Mutating an antibody Fv against an archaeal DUF4145 domain-containing protein

Target sequence: MISEREKVQIFLMEIQDIDDQINKQEHMRALRGMRALIEGLCKEICRINGFKIPENPKIPNLSGTLISNKIIDGHMKSWFDAFYSIANEAAHNVDSGNIIDPRPEMRNGVFNTTIEIGNLLILQLITKI

Starting Fv sequence: VH: QVQLQQSGAEVKKPGSSVKVSCKASGGTSKTYIVSWVRQAPGQGLEWMGGILPVVEFANYAQKFQGRVTITADESTSTAYMELSSLRSEDTAVYYCAQQALLLGSLDYWGKGTLVTVSS VL: SYVLTQPPSASGTPGQRVAISCSGSNSNIGFYIVHWYQQLPGAAPKLLIYSNNQRPSGVPDRFSGSNSGTSASLAISRLQSEDEADYYCAAFLGLKYQSVFGGGTKVTVL

The two are predicted to dock like this:
Amino acid sequence: MISEREKVQIFLMEIQDIDDQINKQEHMRALRGMRALIEGLCKEICRINGFKIPENPKIPNLSGTLISNKIIDGHMKSWFDAFYSIANEAAHNVDSGNIIDPRPEMRNGVFNTTIEIGNLLILQLITKI
Amino acid sequence: QVQLQQSGAEVKKPGSSVKVSCKASGGTSKTYIVSWVRQAPGQGLEWMGGILPVVEFANYAQKFQGRVTITADESTSTAYMELSSLRSEDTAVYYCAQQALLLGSLDYWGKGTLVTVSS
Amino acid sequence: SYVLTQPPSASGTPGQRVAISCSGSNSNIGFYIVHWYQQLPGAAPKLLIYSNNQRPSGVPDRFSGSNSGTSASLAISRLQSEDEADYYCAAFLGLKYQSVFGGGTKVTVL
Repeated sequence: MISEREKVQIFLMEIQDIDDQINKQEHMRALRGMRALIEGLCKEICRINGFKIPENPKIPNLSGTLISNKIIDGHMKSWFDAFYSIANEAAHNVDSGNIIDPRPEMRNGVFNTTIEIGNLLILQLITKI
Repeated sequence: QVQLQQSGAEVKKPGSSVKVSCKASGGTSKTYIVSWVRQAPGQGLEWMGGILPVVEFANYAQKFQGRVTITADESTSTAYMELSSLRSEDTAVYYCAQQALLLGSLDYWGKGTLVTVSS
Repeated sequence: SYVLTQPPSASGTPGQRVAISCSGSNSNIGFYIVHWYQQLPGAAPKLLIYSNNQRPSGVPDRFSGSNSGTSASLAISRLQSEDEADYYCAAFLGLKYQSVFGGGTKVTVL
């Protein structure tokens, strides 16, 4: 059993790991890490607030719970859904032999925005400690 | 309005360690990082590291990794920076500052602590 | 190892406009949030401009900031003698929770 403080420390370390993966140009690994980070943060926000976690706890369902409880707004919900689609499309295209290579500017925008939203969610957890 | 009170000036010999304190008063937030910035005489500002006290998460600039330890005691609203294996080039004014978590701005600064390293 | 470069000095006469540039290692400073600090002689630094172009309460409107994507800039309009100070840009490396300072610019009021 780990404390609330230890959970936040783990999330912060996950962000640093993702940053290291981006710097090493391990972009698919970074995308998977970001997806796991966002899912973990959403679940923890649900748990600490007493919200019911969906049976299929993927980003679209988790963000649905968070917007219904006014933890996130519609712009953040739309970003989470778009990010999830991008991450799943990347995994599907690698499995089918397709190559996804978005322009560096677009890829950087996805990474930066997702991490900024992750930090906002971490802030929510910090205020509950 | 936040105020940061730092410990007094110190004179140290090479090879020793120094520990500088920074006590916050006046409405600090759980979301501020306490950061440490030094300035050698006639030189610019250099970020050393910081700590988020509520979760005791510290991070260090690569240059200082292994020599600096930043800690916090939330019950006294005090953060500490300890620099070991001191050299003459560590002579500097050491500032603490409250750094915003999301924007990273150093919003409030201490007055600085002069550390002189001489034989 | 992200490096911020500022000119070492700038000068002007009272009433003039002085601008200080800040560029990053890869001409990509627009990817970072930029802050500016003023350090008066003998004093601790203080926050002057945050988030590229925002002024904290108490900072006169003659101080302004911008970030073009390849360069950040601090401008001081209607230069006054009390503006004689060192000015530092800083970038926040949010993914690393780290900050980097520029080398500083000494502004002299002639």

The site is a mostly helical surface. At the start, VH touches target residues including R5, Q9, L123 and I129, while VL reaches others including D19, N108 and I115. Binder residues are marked VH or VL, and numbering runs sequentially along each chain. Every structure and effect on binding described here is computed, not measured.

1. VH V55, in CDR-H2, rests against target R5 and V8 and makes a backbone hydrogen bond to Q9. Does VH V55F leave binding unchanged? No, predicted binding goes down, and the starting design remains the incumbent, the best so far. No reliable pose emerges, so crowding by the ring is only a guess.

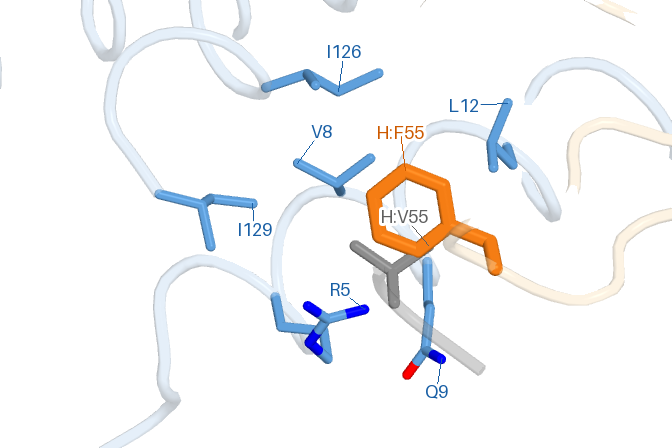
VH V55F is shown near target R5, V8 and Q9, with the old side chain gray, the new one orange and target residues blue. Only one of the repeated predictions is pictured each time, with dashes for its possible hydrogen bonds; only those that persist from model to model count as bonds in the text.

2. VH P53 grazes target R5, and VH L102, in CDR-H3, lies against target N119, L120 and L123. How does VH P53S/L102M compare with the incumbent? Its predicted affinity falls short. The pose is uncertain, and the cost could come from loosening a proline-stiffened loop, replacing the leucine, or both.

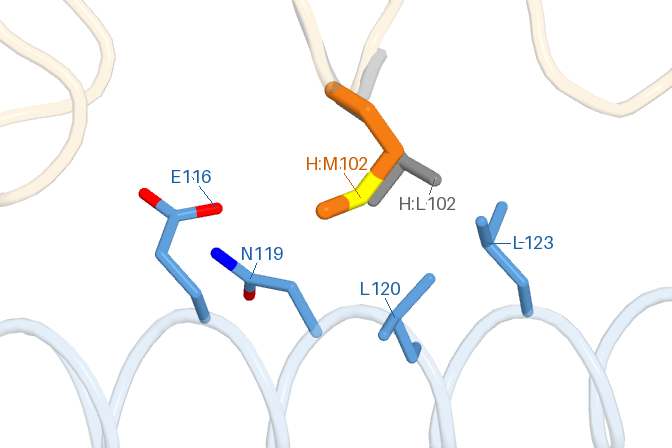
VH L102M is shown with target N119, L120 and L123.

3. VL Y32, in CDR-L1, has no consistent contact with the target. Does VL Y32R bind less well than the incumbent? No, it is predicted to bind better and is carried forward. The arginine only brushes target N112. Elsewhere, VH F57 gains contact with target M13, and VL Y97 loses its hydrogen bond to target N119. These contacts do not readily explain the gain.

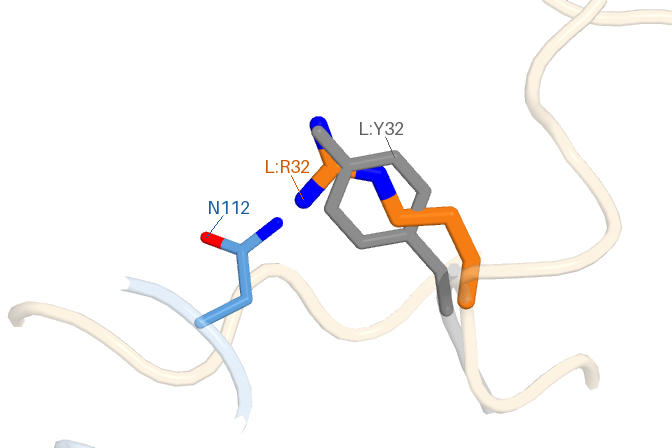
VL Y32R is shown near target N112, with the old binder laid onto the new pose.

4. VL G94, in CDR-L3, lightly touches target I115 and N119. Imagine the incumbent with only VL G94L added: how would its affinity compare? Predicted affinity is far lower, and the mutation is dropped. No dependable pose is found. The loop, as it sits here, may lack room for leucine or need glycine's flexibility.

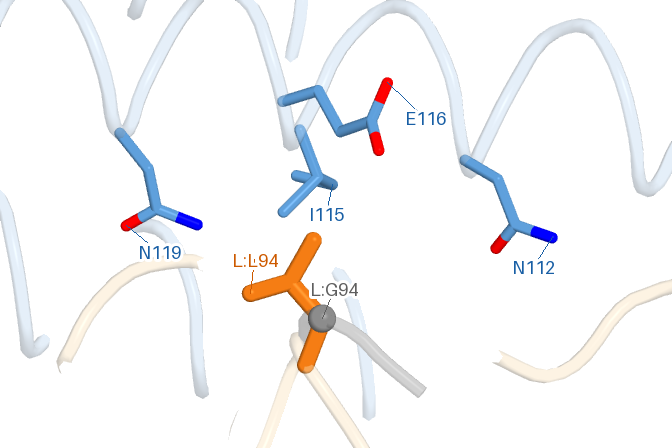
VL G94L is shown with target N112, I115, E116 and N119.

5. In CDR-L3, VL L95 lies against target I15, D19 and I115, while VL Y97 now just grazes target L12. Does VL L95S/Y97F leave binding unchanged? No, predicted binding goes up, and both mutations are kept. The serine hydrogen-bonds to target D19, and the phenylalanine still grazes L12. VH V54 gains contact with target I126, VH F57 with target Q9, and VL F31 adds a backbone hydrogen bond to target N112, although VL K96 loses its salt bridge to D19. A hydroxyl plausibly suits that aspartate better than leucine does, but neither mutation is tested alone.

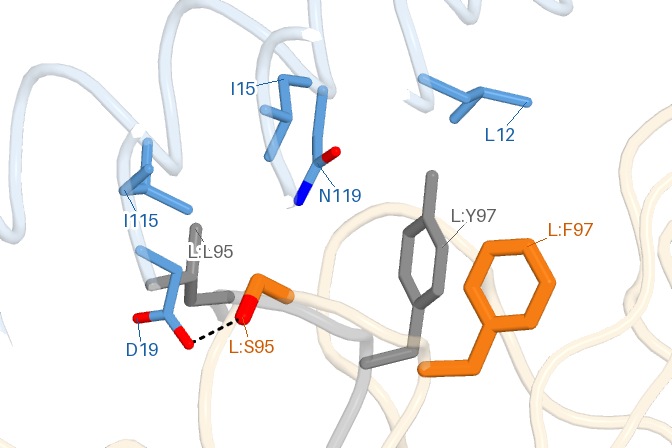
VL L95S/Y97F is shown with target L12, I15, D19 and I115.

6. VH S105, in CDR-H3, makes no lasting contact, while VL G94 now has a backbone hydrogen bond to target N119. How does VH S105N with VL G94L compare with the incumbent? It falls short in predicted affinity and is set aside. The asparagine finds no steady partner. The leucine meets target I115, E116 and N119, but the hydrogen bond goes, as do the contacts of VH V54 with target I126 and VL K96 with target Q16. The new packing may not repay those losses.

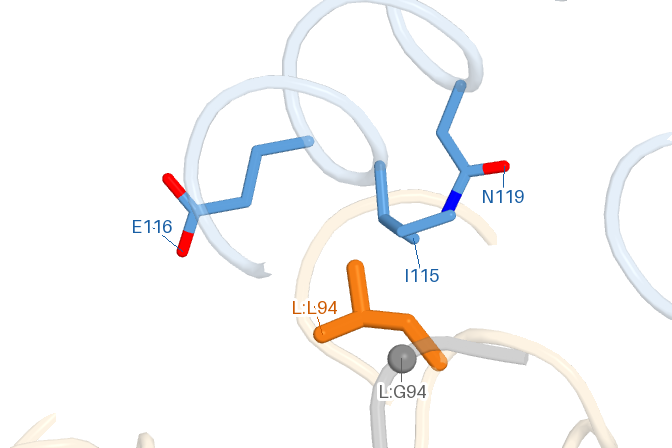
VL G94L is shown with target I115, E116 and N119.

7. VL I33, in CDR-L1, only skims target E116. Does VL I33L bind less well than the incumbent? No, it is predicted to bind about as well, and the incumbent stays. The leucine holds no steady contact, though VH L102 gains one with target L123. A conservative swap at the edge of this pose seems to matter little.

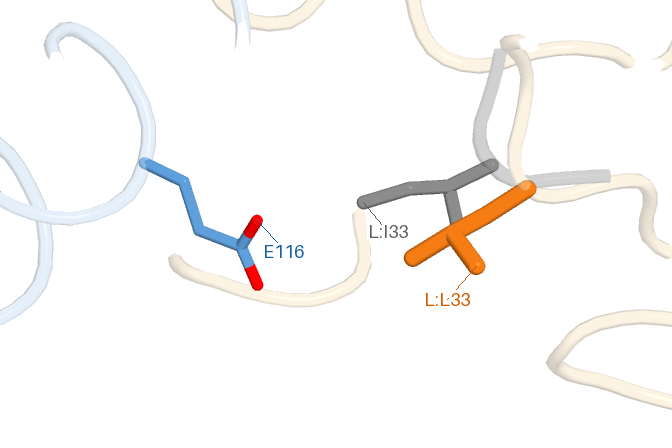
VL I33L is shown near target E116.

8. VL G94 still makes its backbone hydrogen bond to target N119. Imagine VL G94L alone on this incumbent: how would affinity compare? It is predicted to be far lower, so glycine stays. The leucine touches target I115 and N119, but the hydrogen bond and the same two contacts as in step 6 disappear. This suggests that bulk here disturbs the present fit, even without VH S105N.

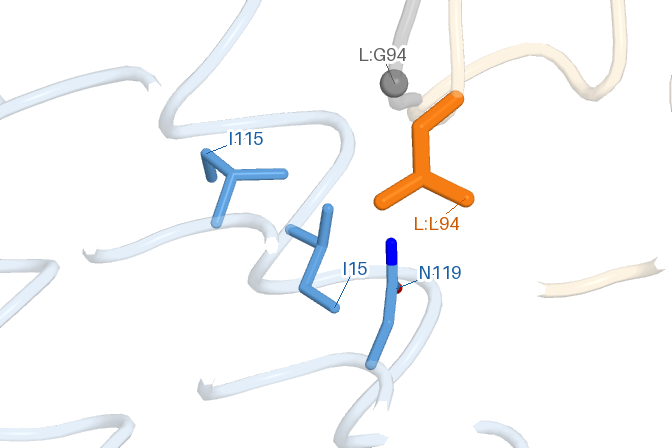
VL G94L is shown with target I15, I115 and N119.

9. VH S29, in CDR-H1, has no stable contact, and VH V55 meets target R5, V8 and Q9. VL I33 skims target E116, and VL G94 bonds to target N119. Does VH S29F/V55L with VL I33L/G94L leave binding unchanged? No, predicted binding rises sharply, and all four mutations join the incumbent. The pose shifts. VL L94 now sits against target I15, D19 and I115, with a backbone hydrogen bond to D19, and VL L33 reaches target N112 and I115. VH L55 lies along target R5 and Q9, while VH F29 has no steady partner. VH K30 and V54 gain target I129, and VH L102 gains target I15, but VH V54 leaves target I126 and VH F57 leaves target Q9 and L12. The new pose probably accommodates a leucine that the old one could not, though no single mutation can take the credit.

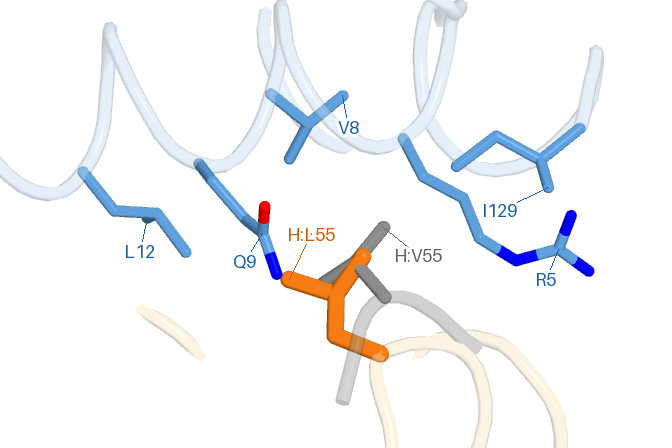
VH V55L is shown with target R5, V8 and Q9.

10. VL L94 contacts target I15, D19 and I115. How does VL L94A compare with the incumbent? Its predicted affinity falls short, so leucine stays. Alanine keeps the backbone bond to D19 but reaches neither isoleucine. Hydrogen bonds from VL S51 to target E116 and VL S95 to target Q16 also go, despite new contacts elsewhere with target I22's neighbor N23 and with I122. Covering target I15 and I115 appears to need a longer nonpolar side chain.

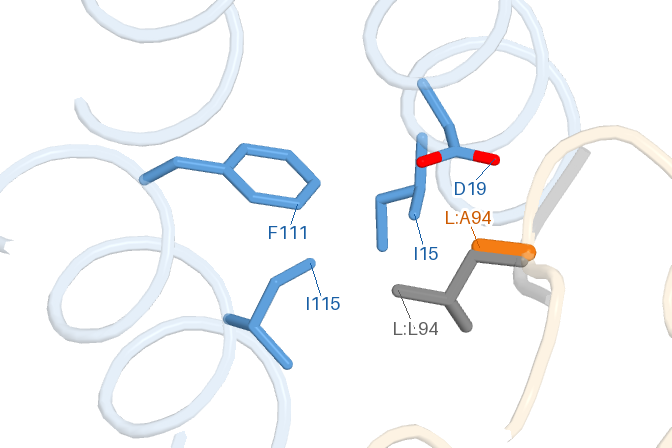
VL L94A is shown with target I15, D19 and I115.

11. VH L55 lies along target R5 and Q9. Does the reversion VH L55V bind less well than the incumbent? Yes, it is predicted to bind less well, and leucine is retained. Valine restores contact with target V8 and the backbone bond to Q9, and VH V54 regains target I126. Leucine is thus favored in this background for reasons the contacts do not reveal.

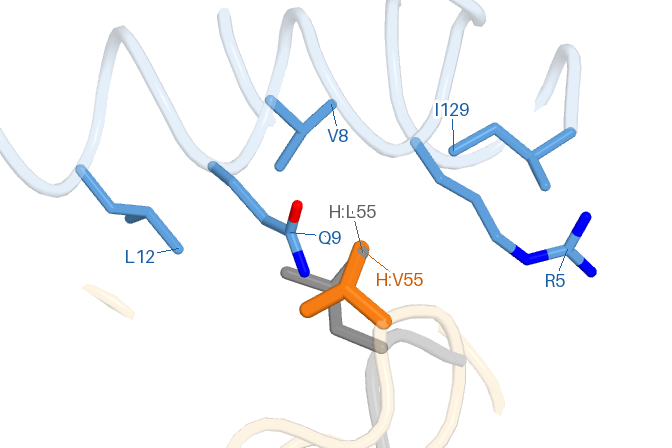
VH L55V is shown with target R5, V8 and Q9.

12. VH L102 nestles among target I15, G118, N119 and I122, with a backbone hydrogen bond to N119. VL G30, in CDR-L1, brushes target N108 and N112. Imagine adding VH L102R and VL G30S: how would affinity compare? Predicted affinity is far lower, and neither is kept. The pose shifts, leaving the arginine against target L123 and the serine without steady contact. VH L55 gains contacts, but VH K30 loses target I126 and I129. A charge probably fits poorly in the leucine's largely nonpolar niche, though the serine may contribute.

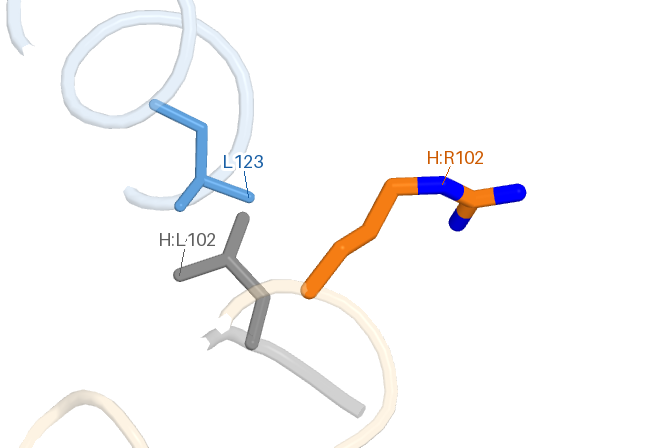
VH L102R is shown near target L123, with the old binder laid onto the new pose.

13. VL L94 covers target I15 and I115 and bonds through its backbone to D19. Does VL L94F leave binding unchanged? No, predicted binding goes down, and the incumbent stands. Phenylalanine keeps the same partners, so the contacts alone give no explanation. Taken with step 10, this suggests that leucine's size and shape suit the spot.

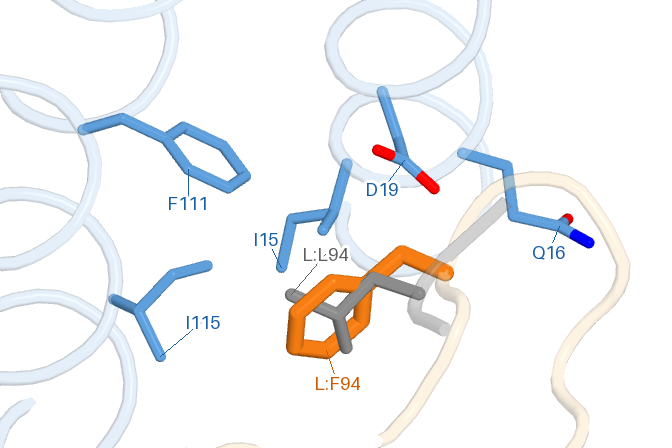
VL L94F is shown with target I15, D19, F111 and I115.

14. VL G30 makes only glancing contact with target N108 and N112. How does VL G30V compare with the incumbent? It falls short in predicted affinity and is discarded. Valine settles against target N108, but neighboring VL F31 loses target F111. A branched side chain may nudge the loop and displace that ring.

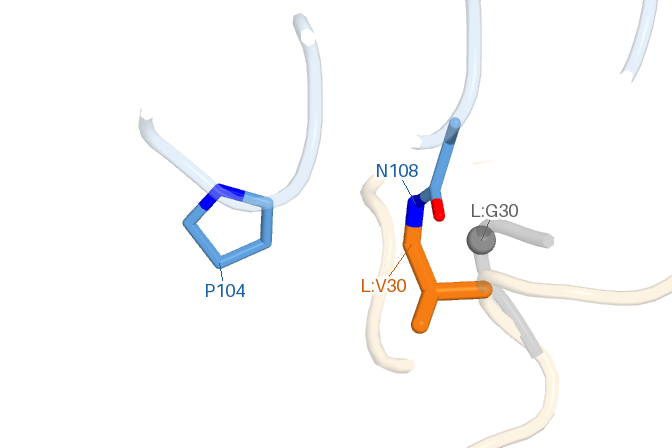
VL G30V is shown with target P104 and N108.

15. VH L55 touches target R5 and Q9, VH L102 sits among target I15, G118, N119 and I122, and VH L103 meets target E116 and N119. VL N28, in CDR-L1, grazes target I22 and N23. Does VH L55Y/L102Y/L103R with VL N28W bind less well than the incumbent? Yes, it is predicted to bind far less well and is dropped. There is no trustworthy pose to inspect. Four larger side chains may overcrowd the interface, but their effects cannot be separated.

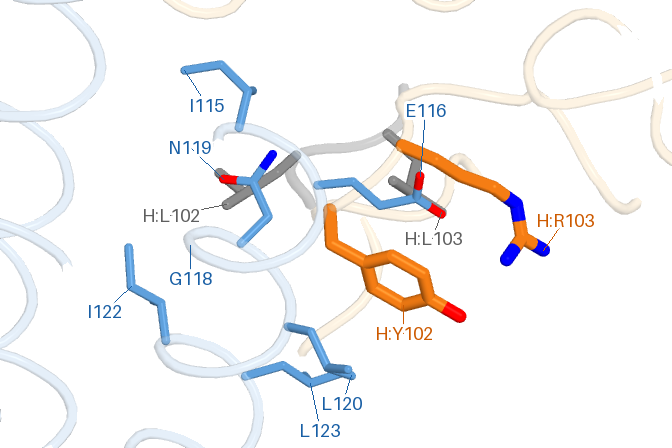
VH L102Y/L103R is shown with target E116, G118, N119 and I122.

The best design overall comes from step 9 and is predicted to bind far better than the start, with a confidently modelled interface. It carries VH S29F/V55L and VL Y32R/I33L/G94L/L95S/Y97F.

Final Fv sequence: VH: QVQLQQSGAEVKKPGSSVKVSCKASGGTFKTYIVSWVRQAPGQGLEWMGGILPVLEFANYAQKFQGRVTITADESTSTAYMELSSLRSEDTAVYYCAQQALLLGSLDYWGKGTLVTVSS VL: SYVLTQPPSASGTPGQRVAISCSGSNSNIGFRLVHWYQQLPGAAPKLLIYSNNQRPSGVPDRFSGSNSGTSASLAISRLQSEDEADYYCAAFLLSKFQSVFGGGTKVTVL

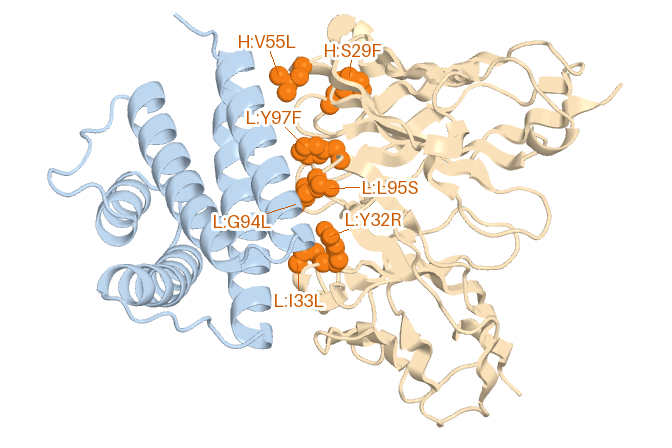
The whole final complex is shown with the target pale blue, the binder pale orange and side chains that differ from the start as orange spheres.

The predictions favor medium-sized nonpolar side chains across this target's helices: VL L94 against target I15 and I115, VL L33 beside I115, and VH L101, L102 and L103 around target N119, I122 and L123. On the flanks, they favor leucine at VH 55 against target R5 and Q9, with VH K30 holding target I129 and the VL F31 ring lying against target I22 and F111. Target D19 takes polar partners in the final model, a salt bridge from VL R32 and a hydrogen bond from VL S95.

The predictions disfavor aromatic rings at VH 55, alanine or phenylalanine at VL 94, and valine in place of VL G30. Every variant replacing VH L102 also loses ground, though each carries other mutations. Leucine at VL 94 is favored only with its step 9 companions and the shifted pose, so those mutations are best carried together.